# Varying an antibody against an Entamoeba ferredoxin

The target was putative ferredoxin-2 from Entamoeba, or possibly one domain of it.

Target sequence: MSKVYHTDGKTITVNTDYCIGCGACVDICPTGVLDIVNKKSTPVNIDNCCKCRECTRVCPVDALTVD

Its binding site combined cysteine-rich loops with helices and strands, presenting hydrophobic patches among charged side chains. The binder was an antibody Fv, numbered sequentially along each chain.

Starting design: VH: EVQLVESGGGLVQPGGSLRLSCAASGFTFRIFKMNWVRQAPGKGLEWVGEIKSRRLDYTTHYAESVKGRFTISRDDSKNSLYLQMNSLKTEDTAVYYCARFFAYSPRGGNLDLEGDPWGQGTTVTVSS VL: DIVMTQTPLSLSVTPGQPASISCKSSQSLVLSNRYTFLNWVLQKPGQSPQRLIYEASYRDSGVPDRFSGSGSGTDFTLKISRVEAEDVGVYYCMQDRDLYTFGQGTKLEIK

Folding the sequences together gives this model.
């Protein structure tokens, strides 16, 4: 199941079936967009996203995309 | 228990082809990116390539030393990773490992996740 | 390609004594001071490699606390506070910032 988070000009998709809650994406995000909520990566501050896609690159299970 | 078991190694002549397999068990194979790493006799470890999950369309990346000759594939229904090696050279002689490469972050708080599993390796010898 | 350079390439240590291994990368492995793309891997004699340290300083599950990693930017160190016989093998640093590259390896032996 994918959850889609959208704000003006930014979309973050998190596949909650793939996500294992490891937190690598939370650590890598330079602007504090992500946190672990209910054991899954969650955009809690999507307006802060700079679209660098480092979270996508570090994810071991390919659960995150940023558009 | 997480396990990775490589097979398909053997003796092959230069210019020949060989296909390696890696059987995975004990984890949800289909969601993880997977890697091949090799080690020539008496030498260090060398990354060979990666394959992404279905979510990223099974995209592959390769070390320059093997690009164009090696192809990584996977069959998620069989929990299997493959390495097709073509146009083999003597410098491809090595033990080949499959590996998951899983990163853990303390911020995630999940201490029950396993480390990075590696298989036992399968030996490929390219010789006349 | 990010080149990883280890020193020393060979190390002989008396049991109970400390050991230190250096790893230098050709490019920074630290992104935004929040993530460090440096891992340490041990290959014991006759065995498959196993990861010891990720993100430069975090021990994998089951790794004894006598192993510690440190460093930032391009310079990294793995330390063993008291070497034991089971610690023999070849230690590799590995970057995972841009695909993957291993250092040459450092062979640890017991005197």
């Amino acid at each position: 199941m994918s959850k889609v988070y959208h704000t003006d000009g930014k979309t973050i998709t998190v596949n909650t079936d793939y996500c294992i809650g490891c937190g690598a994406c939370v650590d890598i995000c330079p602007t504090g967009v992500l946190d672990i909520v209910n054991k899954k990566s969650t955009p809690v501050n999507i307006d802060n996203c700079c679209k660098c896609r480092e979270c996508t690159r570090v994810c071991p299970v390919d659960a995150l995309t940023v558009d | 228990e997480v396990q990775l078991v490589e097979s398909g190694g053997g003796l092959v002549q230069p210019g020949g082809s060989l296909r390696l397999s890696c059987a995975a068990s004990g984890f949800t194979f289909r969601i993880f990116k997977m890697n091949w790493v090799r080690q020539a006799p008496g030498k260090g470890l060398e990354w060979v390539g990666e394959i992404k999950s279905r979510r990223l369309d099974y995209t592959t990346h390769y070390a320059e030393s093997v690009k164009g000759r090696f192809t990584i594939s996977r069959d998620d229904s069989k929990n299997s990773l493959y390495l097709q090696m073509n146009s083999l050279k003597t410098e491809d002689t090595a033990v080949y490992y499959c590996a998951r490469f899983f990163a853990y972050s303390p911020r995630g708080g999940n201490l029950d996740l396993e480390g990075d599993p590696w298989g036992q390796g399968t030996t490929v010898t390219v010789s006349s | 390609d990010i080149v990883m350079t280890q020193t020393p390439l060979s190390l002989s240590v008396t049991p109970g004594q400390p050991a230190s291994i250096s790893c230098k990368s050709s490019q920074s492995l630290v992104l935004s001071n929040r993530y460090t793309f440096l891992n340490w891997v041990l290959q014991k004699p006759g065995q498959s490699p196993q990861r010891l340290i990720y993100e430069a300083s975090y021990r994998d599950s089951g790794v004894p606390d006598r192993f510690s990693g440190s460093g930032s930017g391009t310079d990294f160190t793995l330390k063993i506070s008291r070497v034991e016989a089971e610690d023999v093998g070849v230690y590799y640093c590995m970057q995972d910032r841009d695909l993957y590259t291993f250092g040459q390896g450092t062979k640890l032996e017991i005197k």

Initially, the heavy chain met target Tyr18, Ile20 and the loop from Cys59 to Asp62, while the light chain faced target Ile28 and Arg57. Both reached target Asp27. All structures and effects on binding described here were computed rather than measured.

## Round 1: Tryptophan in place of heavy-chain Ile31

Ile31, in CDR-H1, rested against target Tyr18 and Val61. The mutation was predicted to be deleterious and was dropped. No reliable pose emerged, but the indole may have been too bulky for this patch.

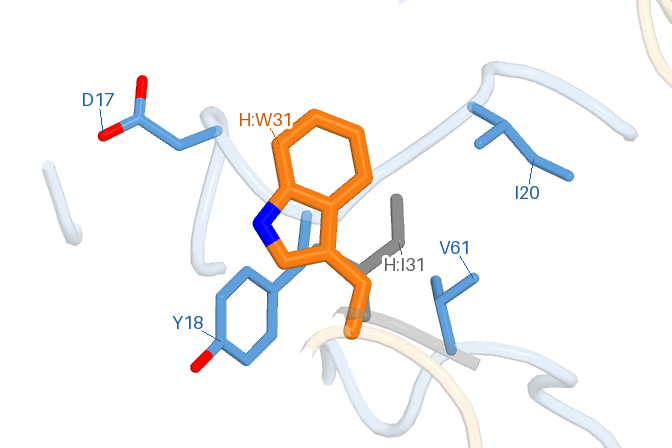
Tryptophan (orange) in place of heavy-chain Ile31 (gray), with target Tyr18, Ile20 and Val61 (blue). In every panel, a dashed line is a polar contact in that particular model; only those that persist from model to model count as bonds in the text.

## Round 2: Histidine in place of heavy-chain Ser53

Ser53, in CDR-H2, hydrogen-bonded to target Asp62 through both backbone and hydroxyl. Predicted binding was weaker, so serine stayed. The variant could not be placed confidently; a ring probably fitted poorly where the small hydroxyl had sat.

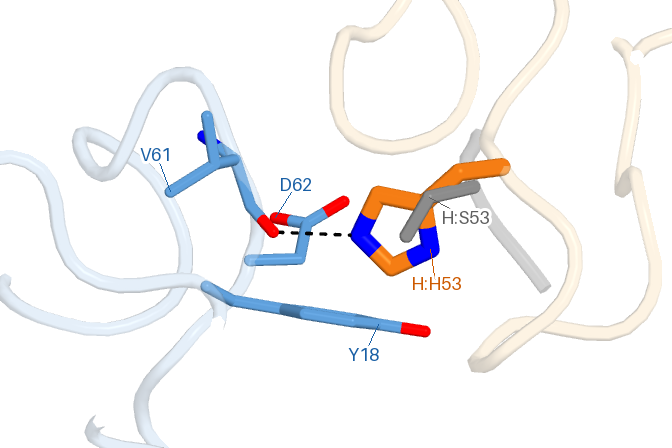
Histidine in place of heavy-chain Ser53, with target Tyr18, Val61 and Asp62.

## Round 3: Glutamine in place of light-chain Asp96

Asp96, in CDR-L3, only grazed target Arg57. The predicted effect was negative, and aspartate was retained. The new contacts were uncertain, though removing the charge may have cost a longer-range attraction to the arginine.

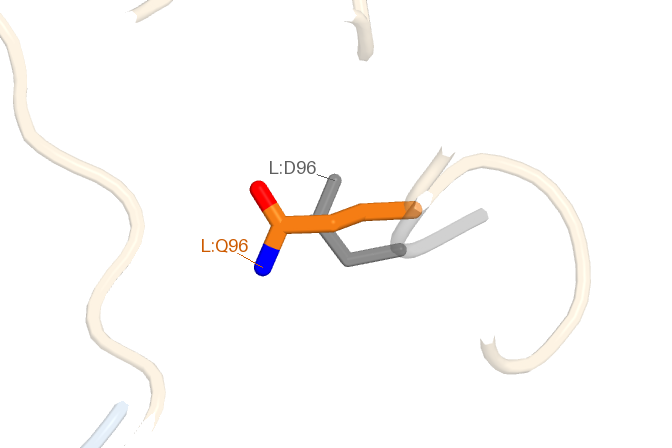
Glutamine in place of light-chain Asp96, with no target residue near enough to show.

## Round 4: Methionine in place of heavy-chain Tyr104

Tyr104, in CDR-H3, made marginal contact with target Cys22. The mutation was predicted to be neutral and was not adopted. Methionine brushed the same cysteine, suggesting that neither side chain contributed much.

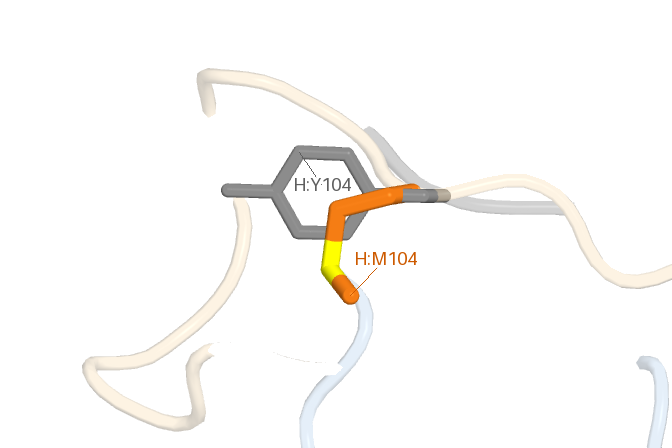
Methionine in place of heavy-chain Tyr104, with no target residue near enough to show.

## Round 5: Glutamine in place of light-chain Arg97

Arg97, in CDR-L3, hydrogen-bonded through its backbone to target Arg57, bringing two positive charges close. Predicted binding was essentially unchanged, and the starting design stood. Removing the repulsion brought no evident gain, and no dependable pose explained why.

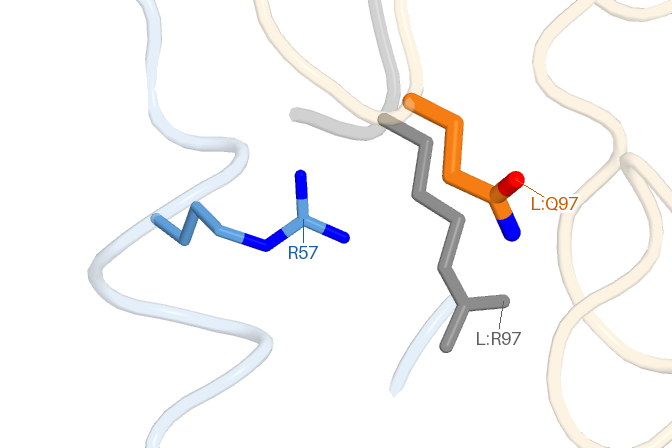
Glutamine in place of light-chain Arg97, with target Arg57.

## Round 6: Tyrosine in place of heavy-chain Gly108

Gly108, in CDR-H3, skimmed target Gly21, Cys22, Gly23 and Ile36. The mutation was predicted to be beneficial, giving the best design so far.

Tyrosine lay against target Gly23, Val26 and Ile36 and hydrogen-bonded to Asp35. Covering this surface while engaging a carboxylate probably outweighed the packing lost between heavy-chain Arg107 and target Asp27.

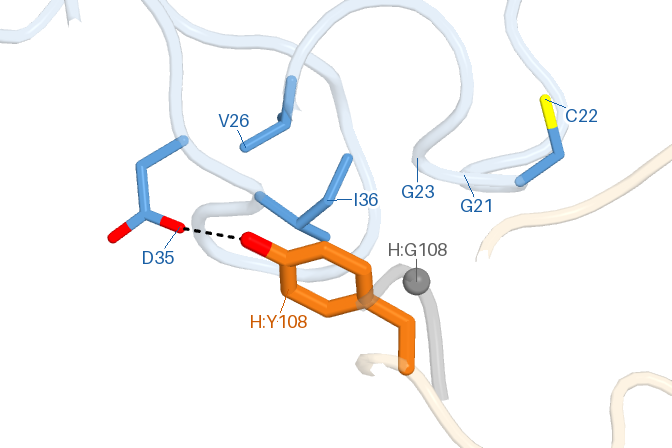
Tyrosine in place of heavy-chain Gly108, with target Gly23, Val26, Asp35 and Ile36.

## Round 7: Leucine in place of light-chain Phe37

Phe37, in CDR-L1, leaned on target Ile28 and Arg57. The variant was expected to be a stronger binder and was carried forward.

Leucine kept only the Arg57 contact. Nearby, light-chain Asn33 gained hydrogen bonds to the backbone of target Asp27, Ile28 and Cys29, while light-chain Arg34 lost its bond to Cys29. The smaller side chain may have let the loop settle differently.

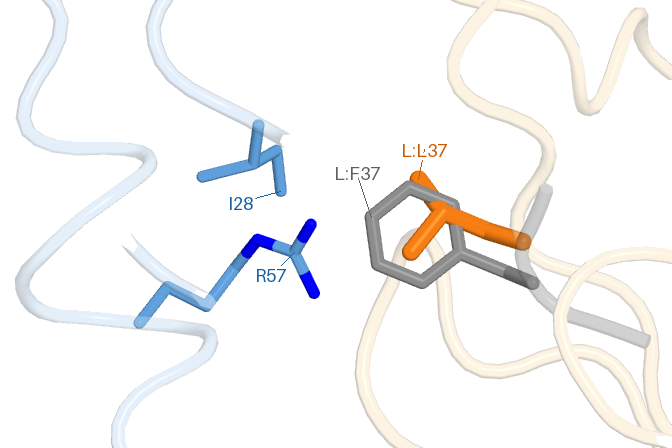
Leucine in place of light-chain Phe37, with target Ile28 and Arg57.

## Round 8: Lysine in place of heavy-chain Ser53

Ser53 both touched and hydrogen-bonded to target Asp62. Predicted binding was far weaker, and the mutation was discarded. No trustworthy pose resulted. Although lysine's charge complements aspartate, its length probably crowded the site.

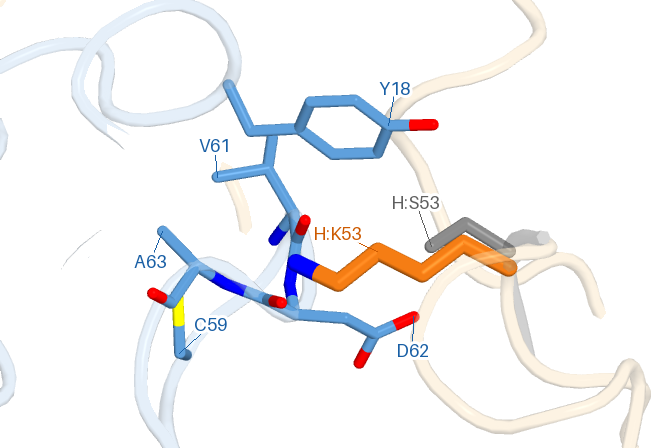
Lysine in place of heavy-chain Ser53, overlaid on the earlier design's pose, with target Tyr18, Val61 and Asp62.

## Round 9: Tyrosine in place of heavy-chain Arg107

Arg107, in CDR-H3, formed a salt bridge with target Asp27. The predicted effect was negative, so arginine remained. Tyrosine scarcely reached Asp27, and light-chain Leu31 lost contact with target Glu54. The missing charge pair was the likeliest cause.

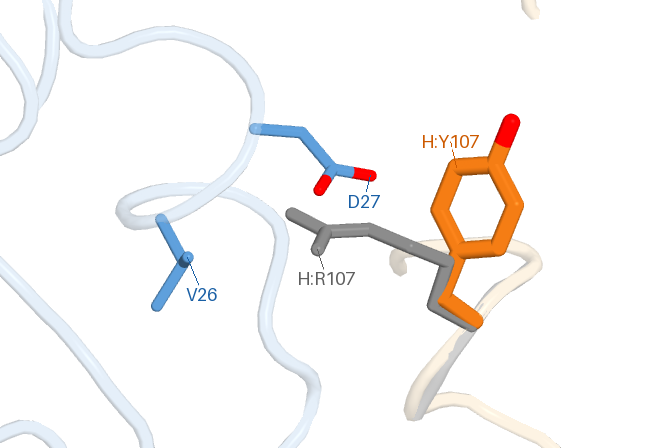
Tyrosine in place of heavy-chain Arg107, with target Val26 and Asp27.

## Round 10: Leucine in place of heavy-chain Ala103

Ala103, in CDR-H3, lightly touched target Cys22, Ala24, Val58 and Pro60. The variant was expected to be a weaker binder and was set aside. Leucine made the same faint contacts, leaving the decline unexplained.

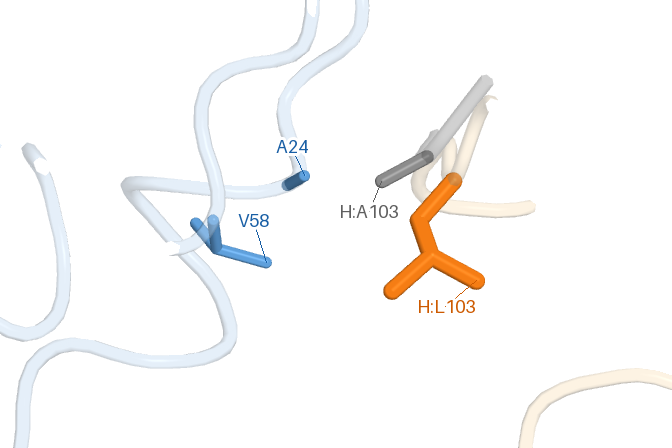
Leucine in place of heavy-chain Ala103, with target Ala24 and Val58.

## Round 11: Proline, glutamine and glycine in place of heavy-chain Arg55, Leu56 and Phe102

In CDR-H2, Arg55 lay against target Asn15 and Tyr18, and Leu56 against Asp62. Phe102, in CDR-H3, covered target Ile20, Cys22 and Pro60. Together, the mutations had a positive predicted effect, and all entered the best design so far.

Pro55 kept arginine's contacts and added target Asp62. Gln56 still touched Asp62 and hydrogen-bonded to target Thr65 and the Leu64 backbone, whereas Gly102 merely grazed Pro60. Heavy-chain Lys33 also gained packing against Asp62, and heavy-chain Ser53 a bond to the target's Val61 backbone. The new polar contacts may have offset the lost aromatic ring, but no mutation could be credited alone.

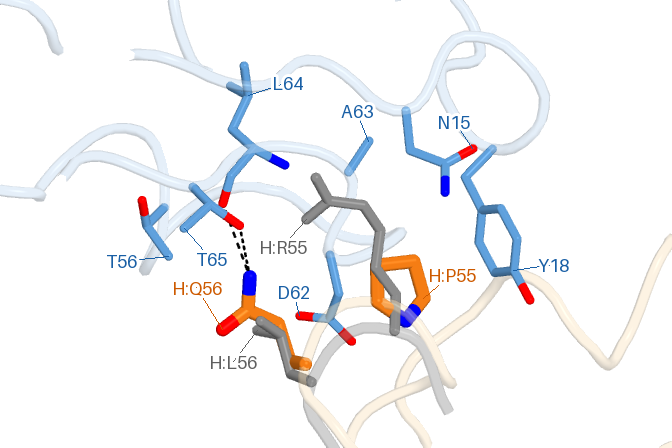
Proline and glutamine in place of heavy-chain Arg55 and Leu56, with target Asn15, Tyr18, Asp62, Leu64 and Thr65.

## Round 12: Tyrosine and leucine in place of heavy-chain Ser53 and Tyr104, aspartate in place of light-chain Ser32

Ser53 now touched target Tyr18 and bonded to Val61 and Asp62, and Tyr104 rested on target Cys22. Ser32, in CDR-L1, had no consistent partner. The combination was predicted to be strongly deleterious and was rejected. Its pose was uncertain. Crowding at position 53 would fit earlier rounds, although the other mutations may have contributed.

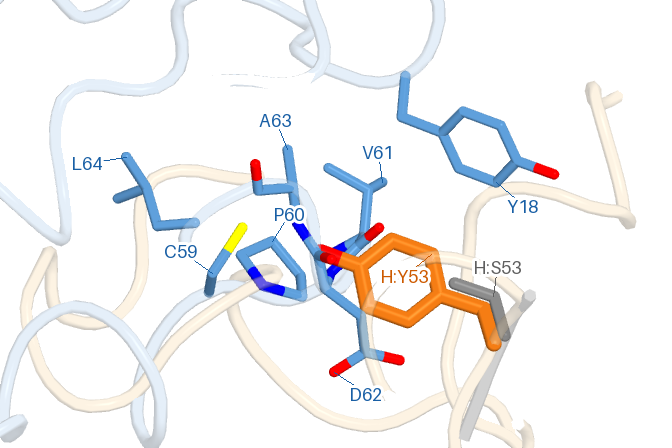
Tyrosine in place of heavy-chain Ser53, overlaid on the earlier design's pose, with target Tyr18, Val61 and Asp62.

## Round 13: Leucine in place of heavy-chain Lys52

Lys52, in CDR-H2, sat against target Asp62 without forming a salt bridge. Predicted binding was stronger, and leucine was kept. It touched the same aspartate, so the contacts did not explain the gain. Perhaps it avoided the cost of partly burying an unpaired charge.

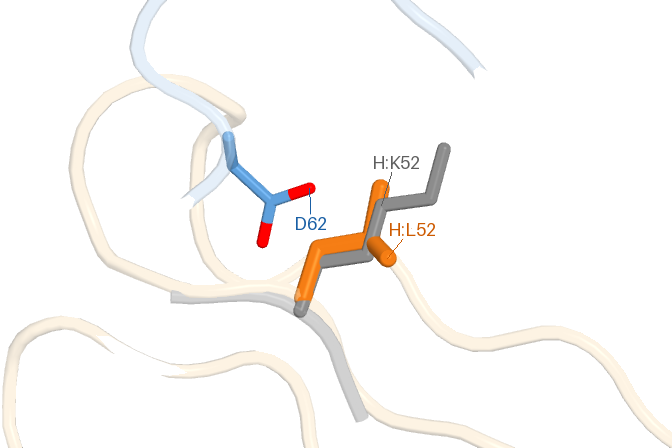
Leucine in place of heavy-chain Lys52, with target Asp62.

## Round 14: Asparagine in place of heavy-chain Gln56

Gln56 touched target Asp62 and bonded to Leu64 and Thr65. The variant was expected to be a much weaker binder, so glutamine stayed.

Asparagine touched and bonded to Asp62 but lost both of glutamine's bonds. Heavy-chain Leu52 also lost its packing against target Asp62, as did heavy-chain Pro55 against target Asn15. One methylene shorter, the side chain apparently could not reach its former partners.

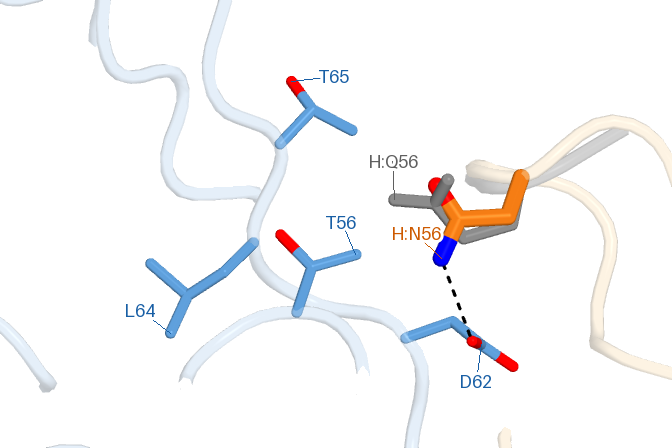
Asparagine in place of heavy-chain Gln56, with target Asp62, Leu64 and Thr65.

## Round 15: Methionines in place of heavy-chain Ile31 and Ser53, arginine in place of heavy-chain Gln56

Ile31 contacted target Tyr18 and Val61, Ser53 engaged those residues and Asp62, and Gln56 spanned Asp62, Leu64 and Thr65. The predicted effect was strongly negative, and none was kept. No reliable pose was found. Added bulk may have disrupted the CDR-H2 hydrogen bonds, but the individual effects were inseparable.

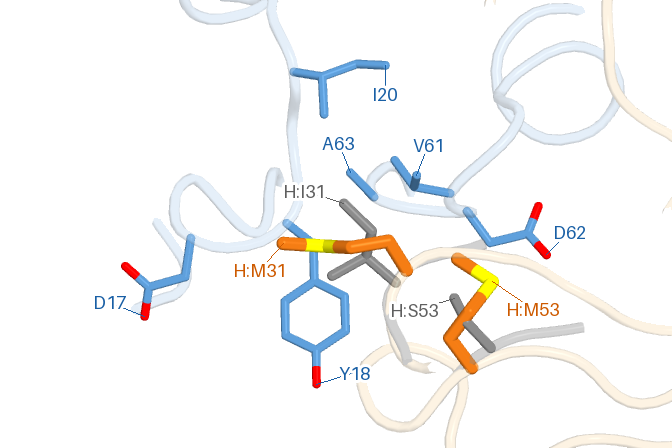
Methionines in place of heavy-chain Ile31 and Ser53, with target Tyr18, Ile20, Val61 and Asp62.

## The resulting design

The overall best design came from round 13. It carried heavy-chain Leu52, Pro55, Gln56, Gly102 and Tyr108 with light-chain Leu37. Its interface was modelled confidently, and predicted binding was far stronger than at the start.

Final design: VH: EVQLVESGGGLVQPGGSLRLSCAASGFTFRIFKMNWVRQAPGKGLEWVGEILSRPQDYTTHYAESVKGRFTISRDDSKNSLYLQMNSLKTEDTAVYYCARFGAYSPRYGNLDLEGDPWGQGTTVTVSS VL: DIVMTQTPLSLSVTPGQPASISCKSSQSLVLSNRYTLLNWVLQKPGQSPQRLIYEASYRDSGVPDRFSGSGSGTDFTLKISRVEAEDVGVYYCMQDRDLYTFGQGTKLEIK

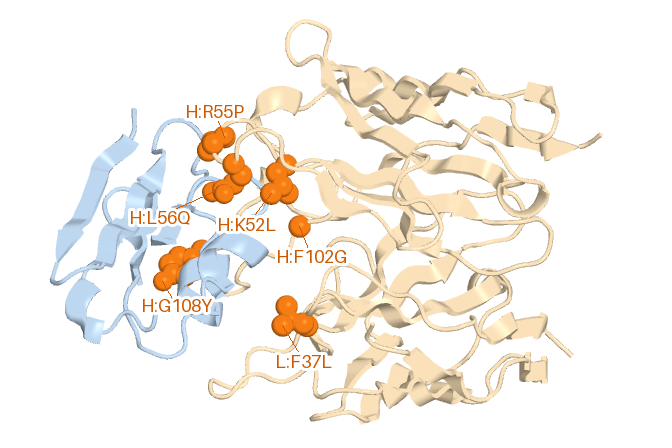
The final complex, with the target pale blue, the binder pale orange and the changed side chains as orange spheres.

## What this target wants from a binder

The predictions favored a polar network around target Asp62: a salt bridge from heavy-chain Lys33, a small hydroxyl at heavy-chain 53, and a glutamine at heavy-chain 56 long enough to reach target Leu64 and Thr65. Beside these, leucine was preferred to lysine at heavy-chain 52. Hydrophobic heavy-chain Ile31, Phe32 and Leu113 covered the patch formed by target Tyr18, Ile20, Pro60 and Val61.

Elsewhere, they favored a positive charge at heavy-chain 107 facing target Asp27, and tyrosine at heavy-chain 108 reaching target Asp35 and Ile36. They also favored light-chain Leu37, with light-chain Asn33 bonding to the target backbone, and light-chain Asp96 near target Arg57.

Above all, the predictions argued against enlarging heavy-chain Ser53 or shortening heavy-chain Gln56. Extra bulk at heavy-chain 31 or 103 was also disfavored.